Mutating a minibinder against a DUF1330 domain-containing protein

A lysine, one helical turn from a pair of glutamates, marked the binding site on this DUF1330 domain-containing protein from Pseudomonadota. The site was helical and mixed charged side chains with leucines and an isoleucine. All structures and binding effects described here were predicted, and none was measured.

Target sequence: MEGKMSAYLIGKMSITDQARYDNYKRLTPDIVKAHGGRFISRGGQKFLLEGEAESRRVVIVEFPSVEAAQKFYNSEEYTKARHLREGAADEMQLFIVEGVDN

Starting minibinder, 91 residues: NEDSDAQPGEFSSADMPELIRVFTEVELPKVLEKPSTAGGDLFLLRTAYRHAEEALARAKNPRRKARLREFIRQVEALIGLFEYIKEAGAQ

Structure prediction before any mutation:
Amino acid sequence: MEGKMSAYLIGKMSITDQARYDNYKRLTPDIVKAHGGRFISRGGQKFLLEGEAESRRVVIVEFPSVEAAQKFYNSEEYTKARHLREGAADEMQLFIVEGVDN
Amino acid sequence: NEDSDAQPGEFSSADMPELIRVFTEVELPKVLEKPSTAGGDLFLLRTAYRHAEEALARAKNPRRKARLREFIRQVEALIGLFEYIKEAGAQ
């Protein structure tokens, strides 16, 4: 079987309702794990090197493939989890970046 | 303060009532309308149940323990209700 490229789900958001967002944060790691993913960065400190600072919280989740990351996002579990954070964050961005082939 | 012995990522006195509110006020109407979607809710409720039990096992403050026991009972009731709705909609 030829190898699949890893995929990285990138999240950027500004939290505006901590209690709602905390419930989302608490329940999503189990969903990520169920789809073969792992957090590689989760709201960690940012160290600006060039350009304008990113003020939003940044999350990076590695999945074994783009398909796995898409299946995670479209899963019943994550769809319901997403409802927990409705209205709890501004400037929400979620997107998948394909990794490199090794 | 009952949250003083909570570890990072554990349920707090603010988080528990908010979770119950979402499942009773927001999710319950949705799954009553479309029972086939209850599986996602059940996954989240069972996950909350496990995390709350772990927090209860670590808690030392009596008021926090009581709050966690109450929360666990509420989550258990919601699991039973959502299981019933899902099963009834499958029949």

In the starting model, the binder's first helix lay along target Arg20, Asn23 and Leu84, and its second covered Leu27, Asp30 and Ile31. Both reached that lysine, Lys80, while the binder's N-terminal loop met target Arg26. Each design was made from the current lead, initially this starting sequence, and compared with it.

Design 1. E10K/F43N sharply decreased predicted affinity, and no reliable binding pose emerged. Binder Glu10, in the loop, had hydrogen-bonded to target Arg26 through its backbone, and Phe43, in the second helix, had rested against target Asp30, Ile31 and Glu77. A positive charge near the arginine or the loss of aromatic packing could have been responsible.

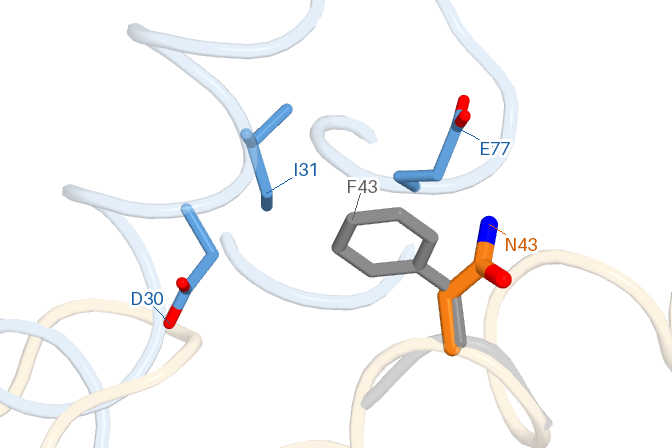
F43N laid onto the earlier pose, with the old side chain gray, the new one orange, and target Asp30, Ile31 and Glu77 blue. In every panel, a dashed line is a polar contact in that particular model; the text follows the consensus of the predictions, so the two can differ.

Design 2. With D15L/L44N, predicted affinity decreased. In the first helix, binder Leu15 lay against target Ala19 and Asp22, giving up the aspartate's salt bridge to Arg26 and backbone hydrogen bond to Asn23. In the second, binder Leu44 had nestled among target Leu27, Lys80 and Ala81. Asparagine kept Leu27 and hydrogen-bonded to the Glu77 backbone, but was probably a poorer match for this carbon-rich patch.

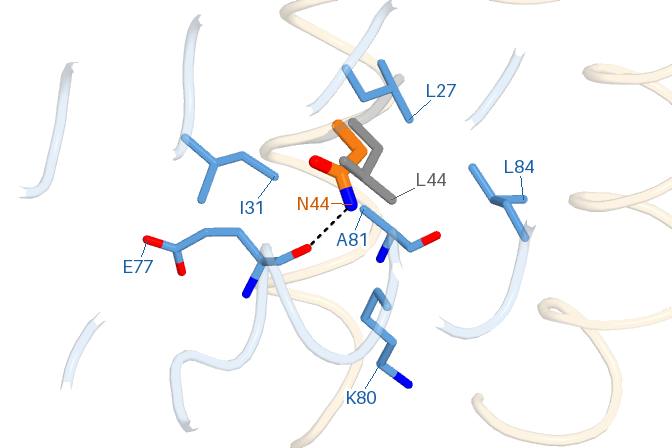
L44N among target Leu27, Ile31, Glu77, Lys80, Ala81 and Leu84.

Design 3. T37H decreased predicted affinity. Binder Thr37, in the second helix, had hydrogen-bonded to target Lys80, whereas histidine only grazed Glu76 and Lys80. Binder Glu27 also lost its hydrogen bond to target His83. The ring may have fitted less well than the compact threonine.

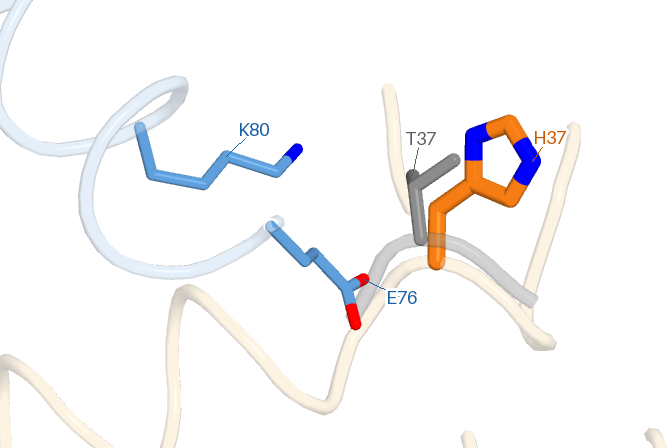
T37H beside target Glu76 and Lys80.

Design 4. T37Y brought a large decrease in predicted affinity. The hydrogen-bonding threonine gave way to a still bigger ring, and the binder found no dependable placement. Together with the histidine result, this suggested limited room beside target Lys80.

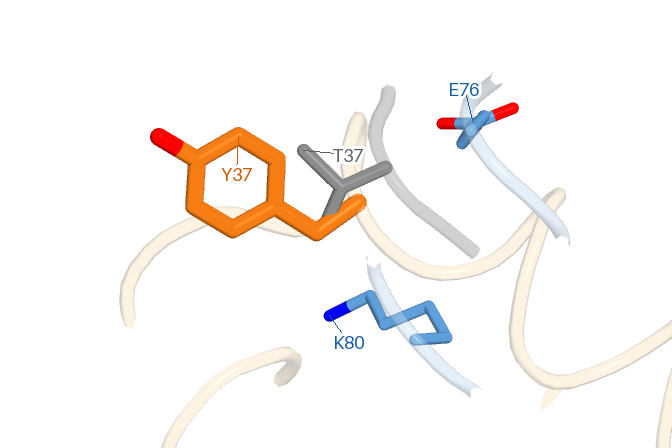
T37Y with target Glu76 and Lys80.

Design 5. V22N/G39Y increased predicted affinity and became the current lead. Binder Asn22, in the first helix, touched target Leu84 as valine had. Tyr39, in the second, brushed target Glu76 and Glu77, where glycine had skimmed only Glu76. Elsewhere, binder Leu19 gained contact with target Leu27 and Leu84, and binder His51 with Arg26, although hydrogen bonds to target His83 and Asp30 disappeared. Closer nonpolar packing may explain the gain, which could not be assigned to either mutation alone.

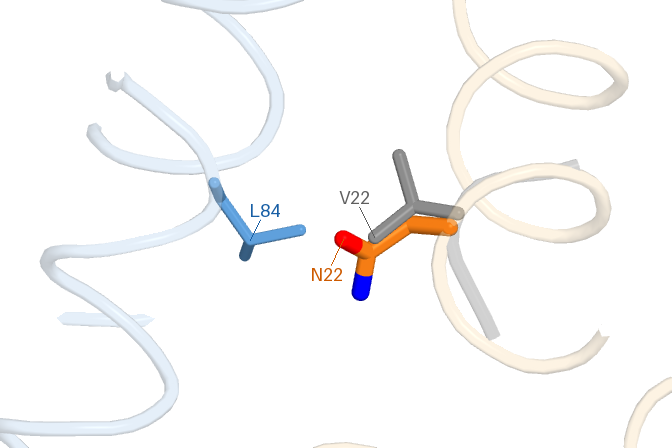
V22N next to target Leu84.

Design 6. For L44D/A48M, predicted affinity decreased steeply, with no trustworthy pose. Aspartate put a charge where binder Leu44 had met target Leu27, Lys80 and Ala81, and burying it would probably be costly. Methionine, a helical turn away, may also have crowded target Leu27, which binder Ala48 had only just reached.

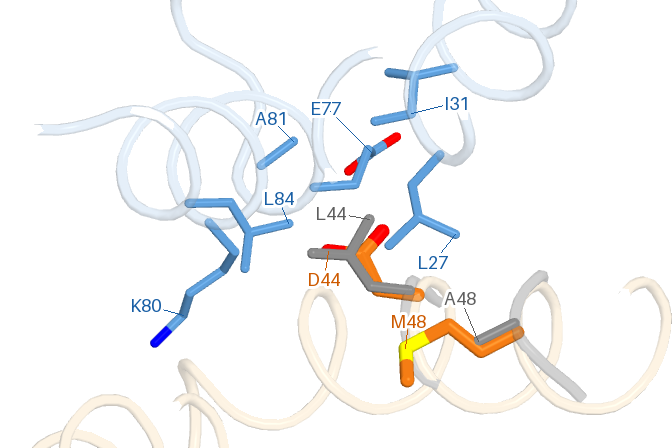
L44D/A48M laid onto the earlier pose, near target Leu27, Ile31, Glu77, Lys80, Ala81 and Leu84.

Design 7. D15Q led to a decrease in predicted affinity. Glutamine rested on target Asn23, without the aspartate's hydrogen bond to it or salt bridge to Arg26. Binder Leu19 also slipped off target Leu27, though smaller gains appeared along the second helix. The short, acidic side chain apparently suited this spot despite the like charge of nearby target Asp22.

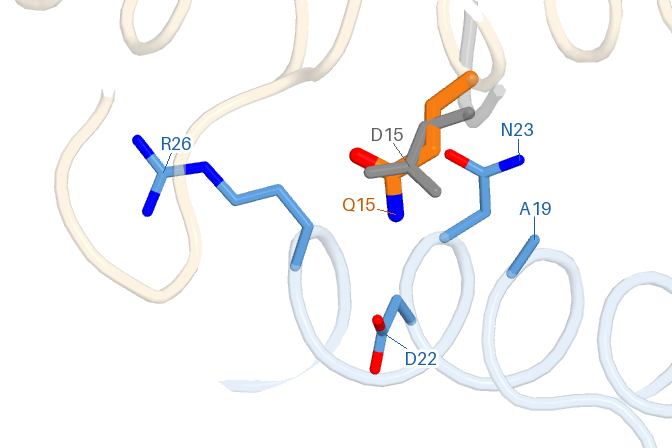
D15Q among target Ala19, Asp22, Asn23 and Arg26.

Design 8. F11E left predicted affinity essentially unchanged, and the current lead was kept. Binder Phe11, in the loop, had leaned on target Arg26, which glutamate hardly reached. Arg26 also lost its bonds to binder Gly9 and Asp15, but binder Ser13 gained a hydrogen bond to target Asp22, and Asp15 moved away from that like charge. These changes may have offset one another.

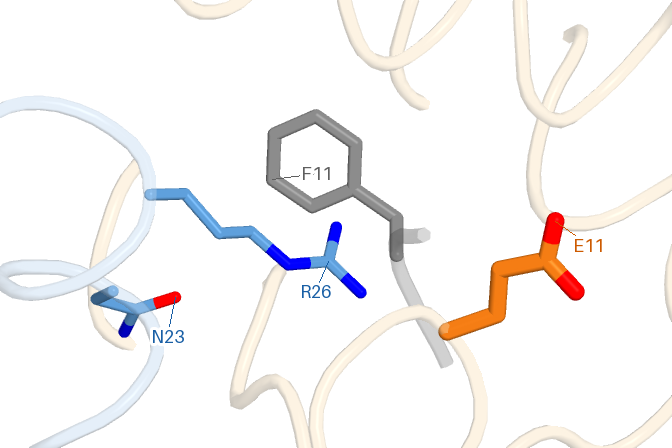
F11E near target Asn23 and Arg26.

Design 9. L42I increased predicted affinity and was carried forward. Neither side chain at this second-helix position kept lasting contact with the target. However, binder Tyr39 now lay against target Glu77 and hydrogen-bonded to it. The branched isoleucine may have acted indirectly, adjusting how the helix presented the tyrosine.

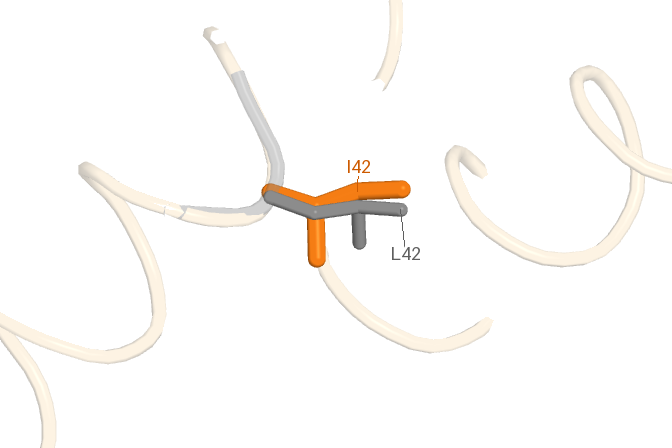
L42I, with no target residue close enough to be drawn.

Design 10. With E18D/N22Y, predicted affinity increased, giving a new lead. In the first helix, binder Asp18 preserved the glutamate's packing and salt bridge with target Arg20. Tyr22 kept Leu84, added Arg20 and hydrogen-bonded to the backbone of target His83 and Leu84, a reach that asparagine lacked. Binder Arg21 no longer sat near the like-charged Arg20, and Thr37 now bonded to target Lys80 through backbone. Tyrosine's combination of ring and hydroxyl was a plausible cause, but neither mutation was tested separately.

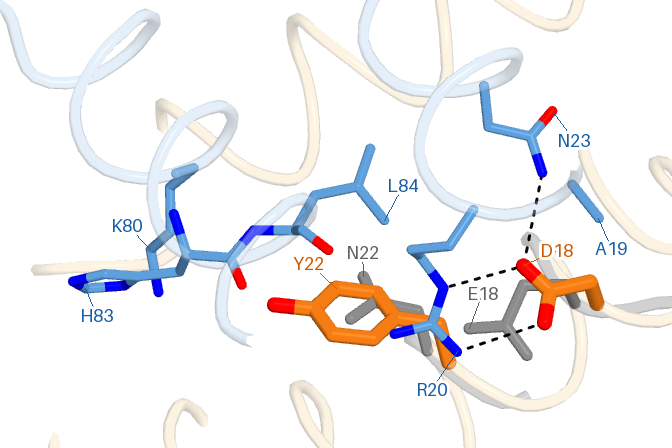
E18D/N22Y with target Ala19, Arg20, Asn23, Lys80, His83 and Leu84.

Design 11. F11L/S36N decreased predicted affinity by a wide margin. Binder Leu11 still leaned on target Arg26, and position 36, in the second helix, had no persistent target contact before or after. Backbone hydrogen bonds from binder Glu10 to Arg26 and from Asp15 to target Asn23 were lost, but the contacts did not fully explain so large a drop.

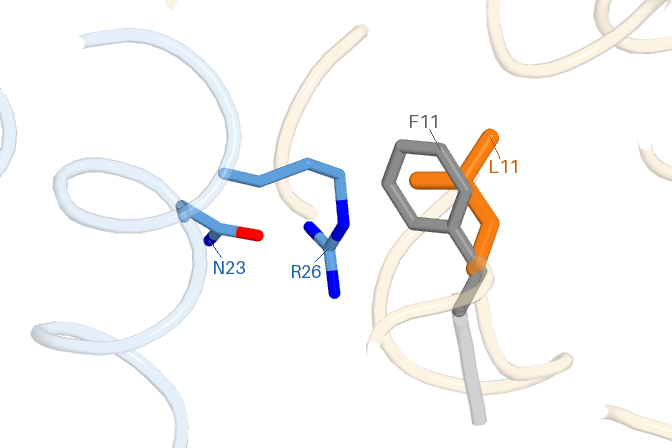
F11L beside target Asn23 and Arg26.

Design 12. After F11Y/L44E, predicted affinity decreased greatly, and the complex could not be modelled with confidence. Tyrosine merely added a hydroxyl to the binder ring facing target Arg26. Glutamate seemed the likelier cause, since it brought a charge to Leu44's seat against target Leu27, Lys80 and Ala81.

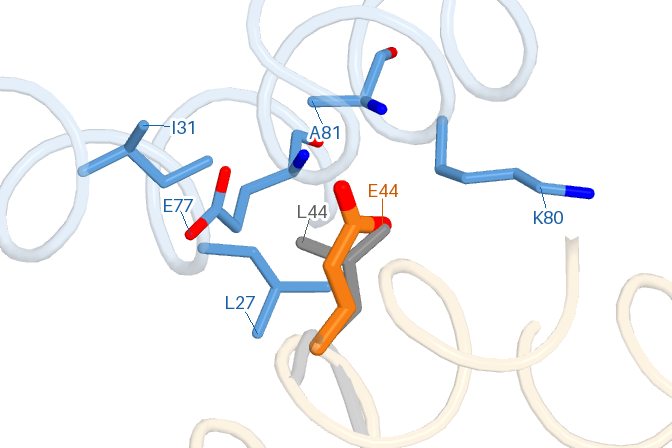
L44E laid onto the earlier pose, among target Leu27, Ile31, Glu77, Lys80 and Ala81.

Design 13. Y39L/G40T strongly decreased predicted affinity. Binder Leu39 lost the tyrosine's packing against target Glu76 and Glu77 and its hydrogen bond to Glu77. Thr40 pressed against both glutamates and Lys80, which glycine had only skimmed, and hydrogen-bonded to Glu76 and Lys80. Yet binder Leu19 left target Leu27, and Tyr22 let go of Arg20 and His83. New local bonds may thus have come at the expense of the wider fit.

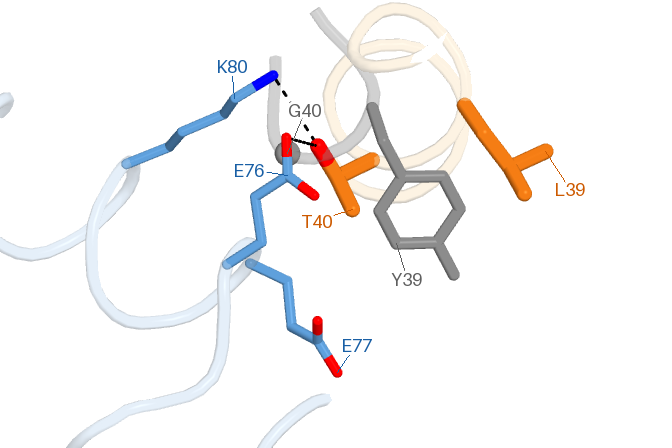
Y39L/G40T facing target Glu76, Glu77 and Lys80.

Design 14. L19F/L44Q produced a large decrease in predicted affinity and no credible pose. Binder Leu19, in the first helix, had fitted between target Asn23, Leu27 and Leu84, where phenylalanine may have been too bulky. Glutamine again put a polar group in place of Leu44, so both leucines meeting target Leu27 were gone at once.

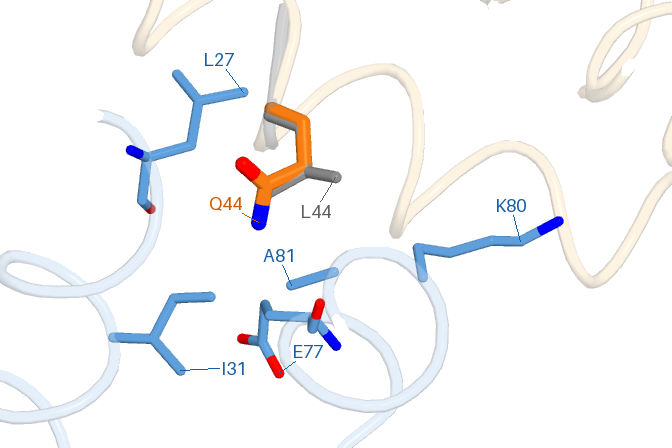
L44Q laid onto the earlier pose, with target Leu27, Ile31, Glu77, Lys80 and Ala81.

Design 15. For F11M/V31R, predicted affinity decreased drastically, and the binder's position was unresolved. Methionine replaced the ring against target Arg26, while arginine replaced a first-helix valine at the edge of target Lys80. Since position 11 had tolerated glutamate, repulsion between the new arginine and Lys80 was a reasonable but untested explanation.

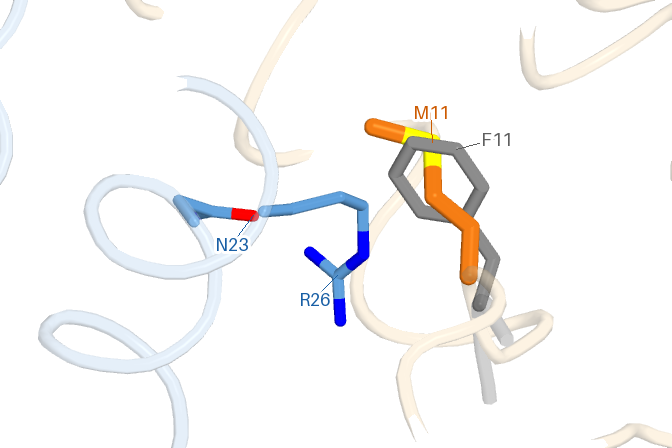
F11M near target Asn23 and Arg26.

Design 16. G9K/D15Y caused a steep decrease in predicted affinity. Binder Lys9, in the loop, only brushed target Arg26, losing the glycine's backbone hydrogen bond. Tyr15 lay against target Asn23 and Arg26 without the aspartate's polar bonds. The binder shifted, gaining contacts with target Asp30 but breaking the Asp18 salt bridge to target Arg20 and pulling Leu19 off Asn23 and Leu27. Added bulk and positive charge near Arg26 may both have contributed.

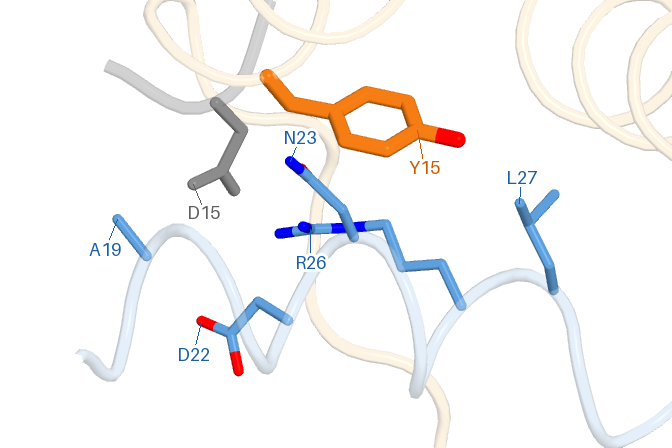
D15Y among target Ala19, Asp22, Asn23, Arg26 and Leu27.

Design 17. T37I/A48R decreased predicted affinity severely, leaving no convincing pose. Binder Thr37 had made a backbone hydrogen bond to target Lys80, and isoleucine was larger and nonpolar. Arginine placed a long, charged chain where Ala48 had grazed target Leu27. Either could have disturbed the seating of the second helix.

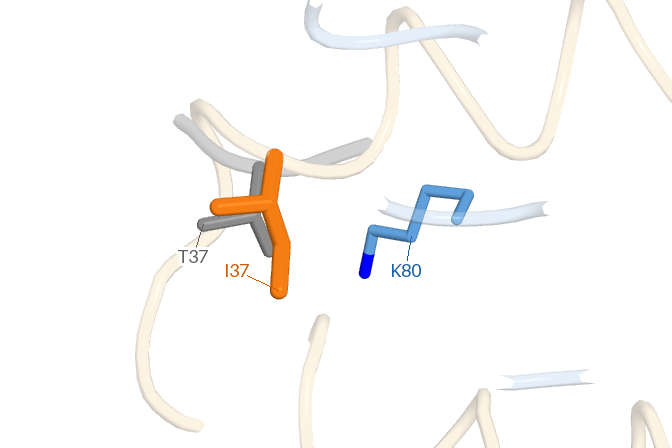
T37I laid onto the earlier pose, beside target Lys80.

The best overall was design 10, carrying E18D/V22Y/G39Y/L42I relative to the start. Its predicted affinity was far higher than the starting binder's, and its interface was modelled with confidence.

Final sequence: NEDSDAQPGEFSSADMPDLIRYFTEVELPKVLEKPSTAYGDIFLLRTAYRHAEEALARAKNPRRKARLREFIRQVEALIGLFEYIKEAGAQ

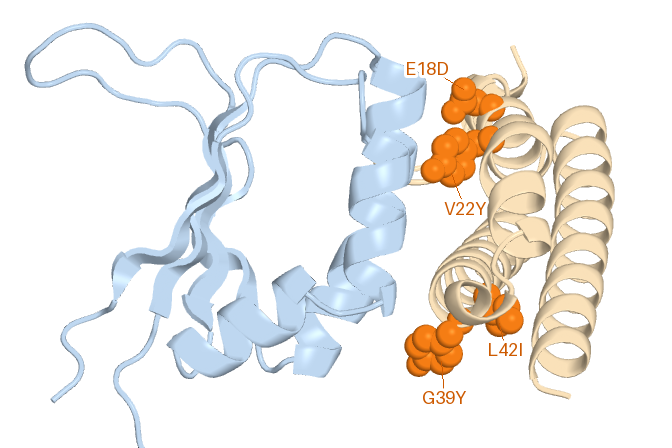
The final complex, with the target pale blue, the binder pale orange and side chains that differ from the start as orange spheres.

The predictions favored a nonpolar center, with binder Leu19 and Leu44 against target Leu27 and binder Phe43 against Ile31. Charged partners surrounded it: binder Asp18 for target Arg20, Asp15 for Arg26, Glu27 and Asp41 for Lys80, and Arg50 for Asp30. The best design also had tyrosines that could both pack and hydrogen-bond, at binder position 22 by target His83 and Leu84 and at 39 by Glu77, the latter apparently helped by Ile42.

The predictions argued against rings at binder position 37 and against replacing Asp15 with a neutral residue. On the weaker evidence of paired mutations, they also disfavored polar or charged residues at 44, larger side chains at 40 and 48, and new positive charges near target Arg26 or Lys80.